The binder covers a largely hydrophobic surface, formed by helices and neighbouring loops, on a Dyella protein containing a replicative helicase inhibitor G39P N-terminal domain.

Target: MPATRLEIELLLNNLDNAMPRLLNDNQGIEFWVEFLQRADAIKEQVTLDHYEWVSTRIDEIPMKYGMVPPSCWMSV

Starting nanobody: QVQLVESGGGLVQPGGSLRLSCAASGFTISLAFMGWYRQAPGKQRELVARFLSDRLTKYADSVKGRFTISGDNAKNTVYLQMNSLKPEDTAVYYCNAKEFDPSRRQFGYTYWGQGTQVTVSS

Numbering is sequential along each chain. All structures and binding effects here are computed, not measured. Changes are always to the binder, and each step starts from the running best.

## Step 1

The binder bearing Arg50 to Trp, Leu56 to Ile and Phe100 to Arg is predicted to stick far worse than the starting design. No reliable pose emerges. Originally, Arg50 hydrogen-bonds to the target's Cys72 backbone, Leu56 lies against its Val33, Leu36, Gln37 and Trp73, and Phe100 covers its Gly28, Ile29 and Trp32. Any of these changes could be responsible.

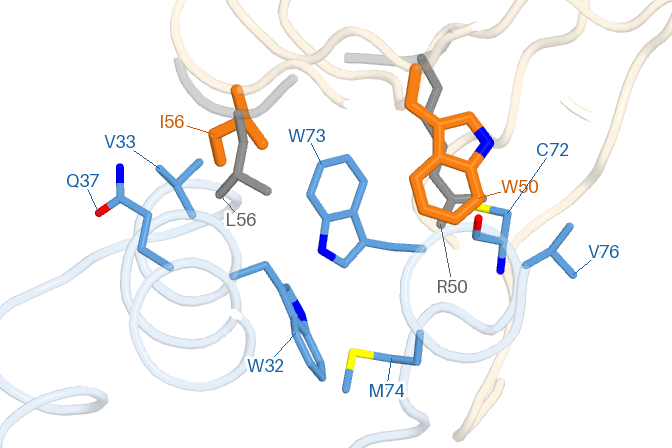
Arg50 to Trp and Leu56 to Ile on the earlier pose near target Val33, Cys72 and Trp73, with old side chains gray, new ones orange and target residues blue. Each close-up shows one of several predicted models, with close polar atoms joined by dashes; the discussion ignores those that don't recur across predictions.

## Step 2

Grafting Arg105 to Tyr, Gln106 to Val and Phe107 to Gln onto the running best loosens its predicted grip. Placement becomes uncertain. These CDR3 residues normally meet the target's Leu23, Phe31, Trp32, Met67 and Pro70, among others. Valine cannot make glutamine's side-chain hydrogen bonds, and Gln107 removes an aromatic ring; either may hurt.

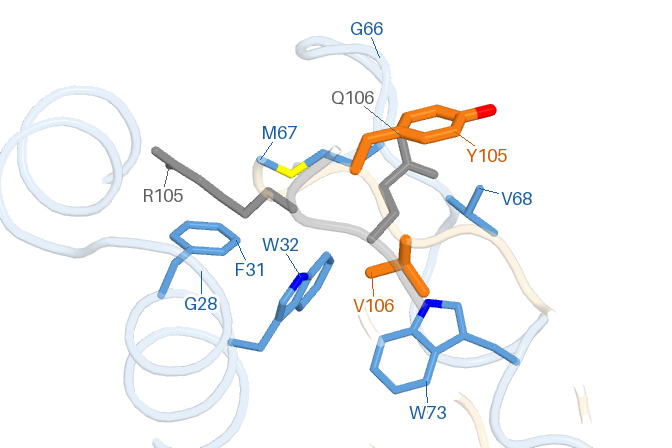
Arg105 to Tyr and Gln106 to Val near target Phe31, Gly66, Met67 and Val68.

## Step 3

In this model, Thr28 to Ser, Ser53 to Gly and Gln106 to Thr appear to leave the binder worse at binding. Its pose is unresolved. Thr28 and Ser53 have little contact to lose, so suspicion falls on Thr106, perhaps too short to reach the target's Gly66 and Val68 backbone.

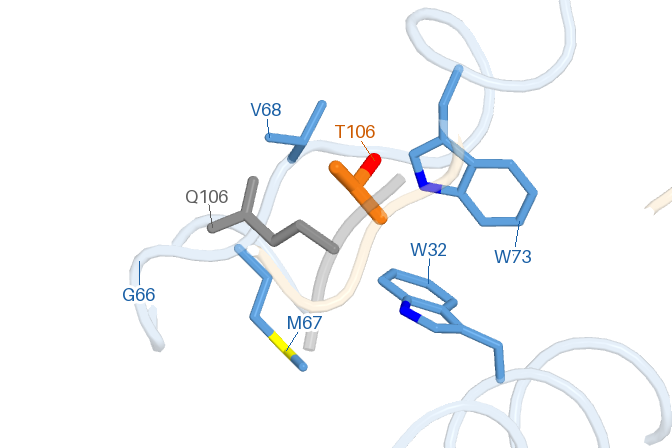
Gln106 to Thr near target Gly66, Met67 and Val68.

## Step 4

Variant Phe100 to Arg is predicted to be strongly affinity-lowering. It finds no dependable pose. A charged side chain probably suits the target's Gly28, Ile29 and Trp32 much less than a ring does. This change alone could account for step 1.

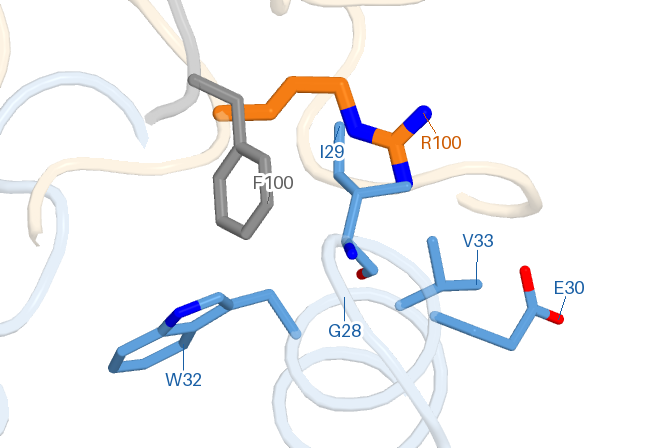
Phe100 to Arg on the earlier pose near target Gly28, Ile29 and Trp32.

## Step 5

With Leu52 to Ser, Ser53 to Gly and Leu56 to Ala, the binder is expected to stick far worse. The model cannot place it securely. Both CDR2 leucines rest on the target's helix around Val33, and shrinking them likely strips away hydrophobic packing.

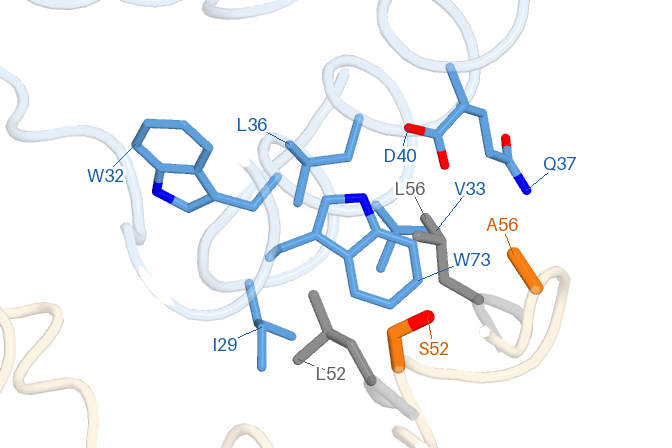
Leu56 to Ala and Leu52 to Ser on the earlier pose near target Ile29, Val33 and Leu36.

## Step 6

Adding Ala32 to Met, Leu52 to Asn and Leu56 to Ile greatly loosens the modelled grip. Again the pose is uncertain. Polar Asn52 seems a poor partner for the target's Ile29 and Val33, though the bulkier Met32 or reshaped Ile56 may contribute.

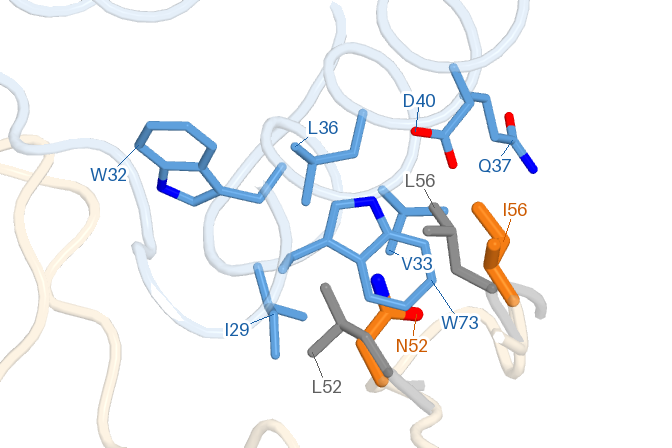
Leu56 to Ile and Leu52 to Asn on the earlier pose near target Ile29, Val33 and Trp73.

## Step 7

Phe33 to Ile and Leu52 to Ile appear to leave the binder better at binding in this model. Ile33, in CDR1, keeps the target's Pro70, Cys72 and Trp73 but gives up Leu36. Ile52 adds Trp73 to its contacts with Ile29 and Val33. The branched pair may fit more snugly around Trp73, although binder Gln106 loses hold of target Gly66 and Met67. Both changes carry forward.

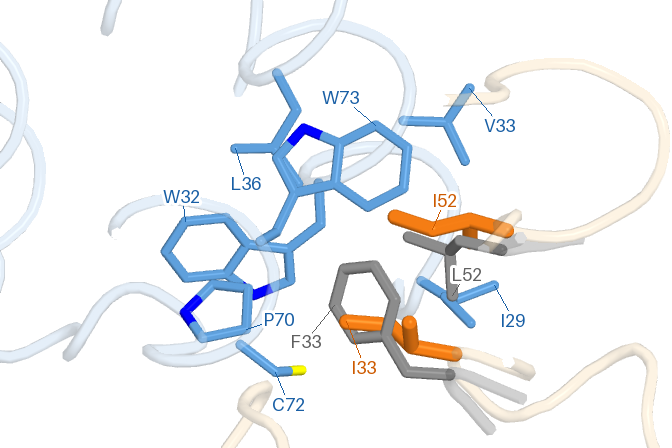
Leu52 to Ile and Phe33 to Ile near target Ile29, Val33, Pro70 and Trp73.

## Step 8

The variant with Leu31 to Asn, Phe51 to Tyr, Phe100 to Tyr and Phe107 to Trp is predicted to be affinity-enhancing. Positions 31 and 51 still only graze the target. Tyr100 and Trp107 keep their predecessors' partners, including target Ile29 and Trp32, while backbone-linked hydrogen bonds disappear at binder positions 50, 105 and 106. Larger rings may cover the patch better, but the contacts do not explain the gain. All four changes stay.

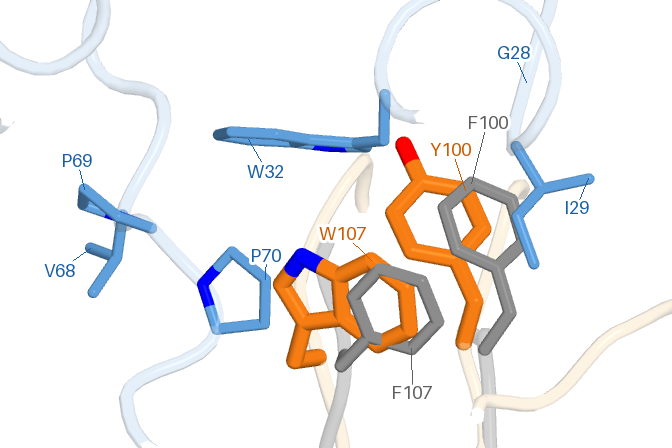
Phe107 to Trp and Phe100 to Tyr near target Ile29, Trp32 and Pro70.

## Step 9

The binder bearing Ile33 to Tyr, Ile52 to Arg and Lys98 to Phe is predicted to stick far worse than the running best. No convincing pose forms. Tyr33 and Phe98 could crowd the target's Cys72, which both old residues touch, while Arg52 brings charge to its hydrophobic Ile29 and Trp73.

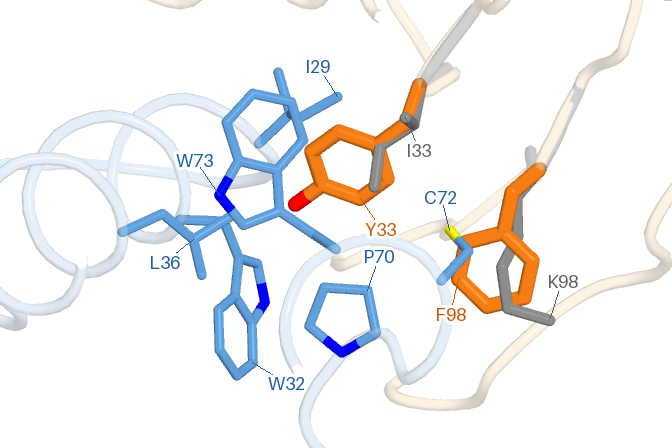
Ile33 to Tyr and Lys98 to Phe on the earlier pose near target Pro70, Cys72 and Trp73.

## Step 10

Grafting on Arg55 to Phe and Arg105 to Ile sharply weakens the computed grip. The binder has no settled position. Arg105 by now only brushes the target's Met67, whereas Arg55 forms salt bridges with its Glu30 and Glu34, making that lost charge the likelier cause.

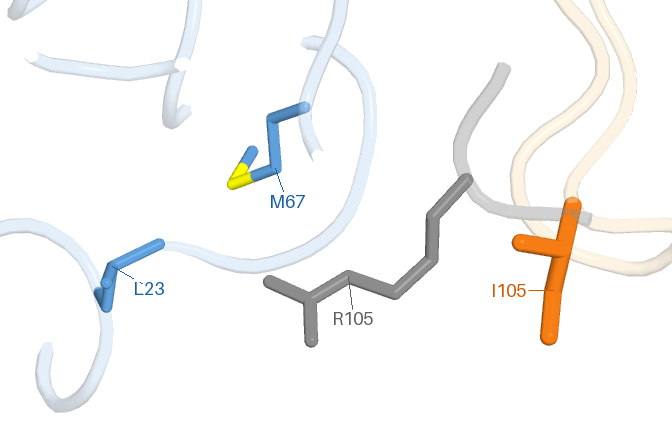
Arg105 to Ile on the earlier pose near target Leu23 and Met67.

## Step 11

In this model, Ile33 to Asn and Arg55 to Tyr seem to leave the binder much worse at binding. The pose is again unreliable. Tyrosine cannot replace the salt bridges, and Asn33 is polar where isoleucine meets the target's Pro70 and Trp73. Their effects cannot be separated.

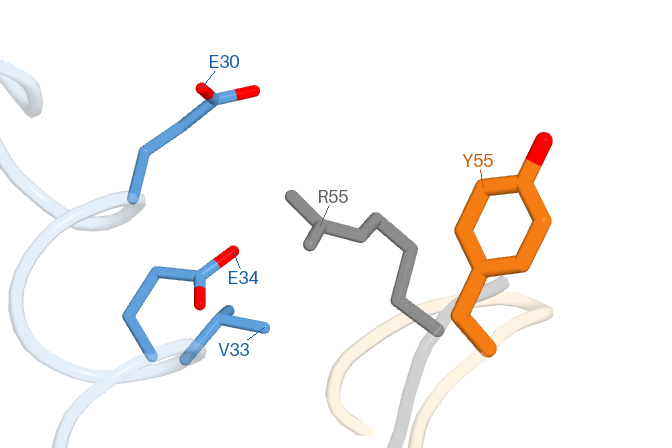
Arg55 to Tyr on the earlier pose near target Glu30, Val33 and Glu34.

## Step 12

Variant Arg50 to Asn comes out as affinity-enhancing in the prediction. Arginine touches the target's Cys72, Trp73 and Val76; asparagine keeps only Trp73, while binder Gln106 regains its hydrogen bond to the target's Gly66 backbone. A compact, neutral residue may let the binder seat more comfortably. Asn50 is kept.

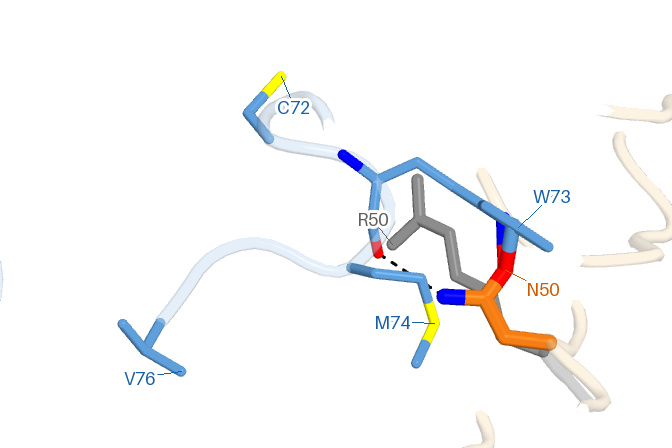
Arg50 to Asn near target Cys72, Trp73 and Val76.

## Step 13

Carrying Asn50 to Arg and Trp107 to Phe, the binder is expected to stick far worse. The pose shifts: Arg50 meets the target's Met74 instead of Trp73, and Phe107 trades Pro70 for Trp73. Binder Lys58 loses its salt bridge to target Asp40, and Tyr100 leaves target Ile29. Step 12 suggests Arg50 bears some of the blame.

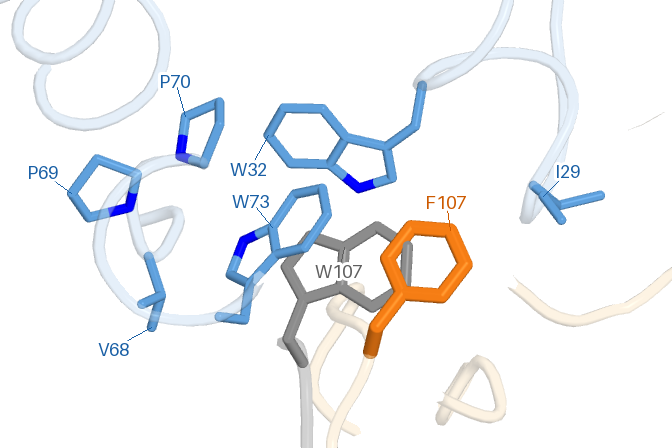
Trp107 to Phe near target Ile29, Trp32, Pro70 and Trp73.

## Step 14

Grafting Tyr51 to Phe, Leu56 to His and Lys98 to Leu onto the running best improves its predicted grip. His56 gives up the target's Val33, keeps Leu36 and Gln37, reaches Trp73 and hydrogen-bonds to Asp40. Leu98 packs against target Pro70 and Cys72, where lysine has no lasting contact, and Phe51 stays peripheral. Both the polar and the hydrophobic match plausibly help. All three changes carry forward.

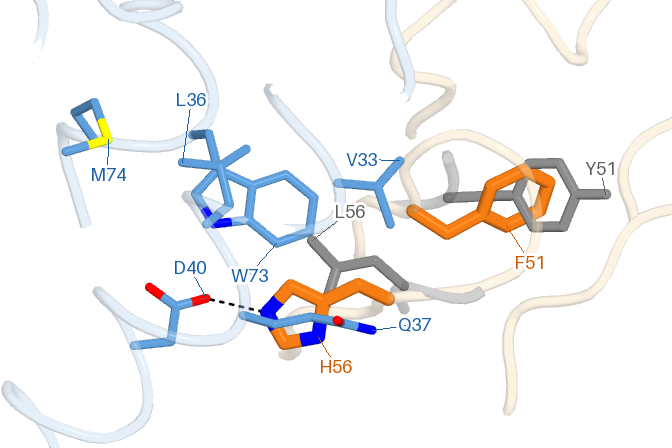
Leu56 to His and Tyr51 to Phe near target Leu36, Gln37, Asp40 and Trp73.

## Step 15

Ile52 to Trp, Lys58 to Glu, Tyr100 to Leu and Pro102 to Ala appear to leave the modelled binder far worse at binding. Trp52 exchanges the target's Ile29 and Val33 for Leu36 and Pro70, and binder Ile33 and Asn50 lose target Trp73, suggesting crowding. Glu58 forfeits the salt bridge to Asp40, and Leu100 misses Trp32. Position 102 has little contact either way.

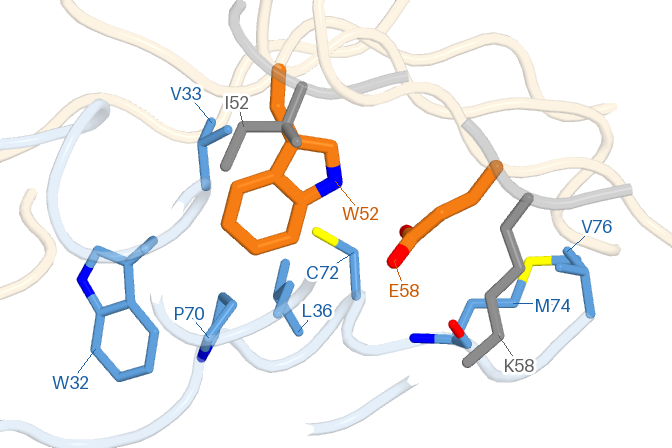
Ile52 to Trp and Lys58 to Glu near target Trp32, Val33, Leu36 and Pro70.

## Step 16

The variant with Ser30 to Asn and Ile52 to Gly is computed to be strongly affinity-lowering. No trustworthy pose remains. Ser30 only skims the target, so the likelier cause is the gap glycine leaves against target Ile29, Trp32, Val33 and Trp73.

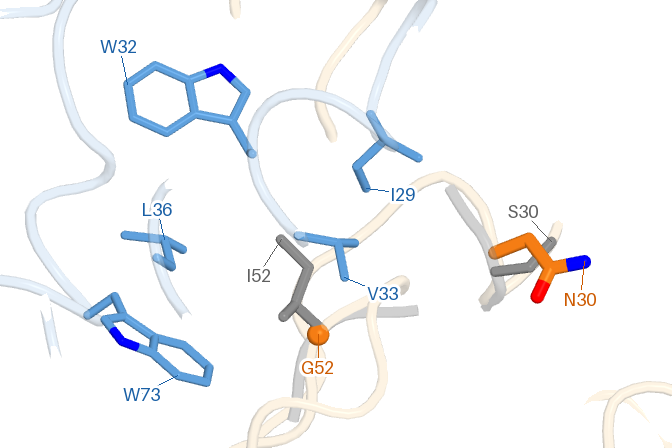
Ile52 to Gly and Ser30 to Asn on the earlier pose near target Ile29, Trp32, Val33 and Trp73.

## What this target wants

The overall best comes from step 14. It is predicted to bind far better than the start, with moderate confidence in its interface.

Final design: QVQLVESGGGLVQPGGSLRLSCAASGFTISNAIMGWYRQAPGKQRELVANFISDRHTKYADSVKGRFTISGDNAKNTVYLQMNSLKPEDTAVYYCNALEYDPSRRQWGYTYWGQGTQVTVSS

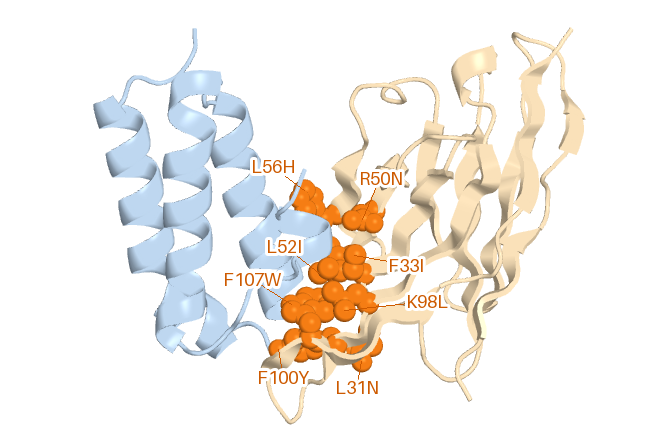
The final complex, target pale blue and binder pale orange, with side chains that differ from the start as orange spheres.

The predictions favor medium aliphatic side chains at binder positions 33, 52 and 98, against the target's Ile29, Trp32, Val33, Pro70, Cys72 and Trp73. They favor aromatic rings at 100 and 107, over its Ile29 and Trp32, and compact Asn50 beside its Trp73. Around that core, binder Arg55 pairs with target Glu30, His56 and Lys58 with Asp40, and Gln106 with the Gly66 backbone.

The predictions argue against arginine at 50 or 100, tiny, polar or oversized residues at 52, shortening Gln106, and losing positive charge at 55 or 58. Only the arginine comparisons at 50 and 100 rest on single changes; the rest are inferred from combinations.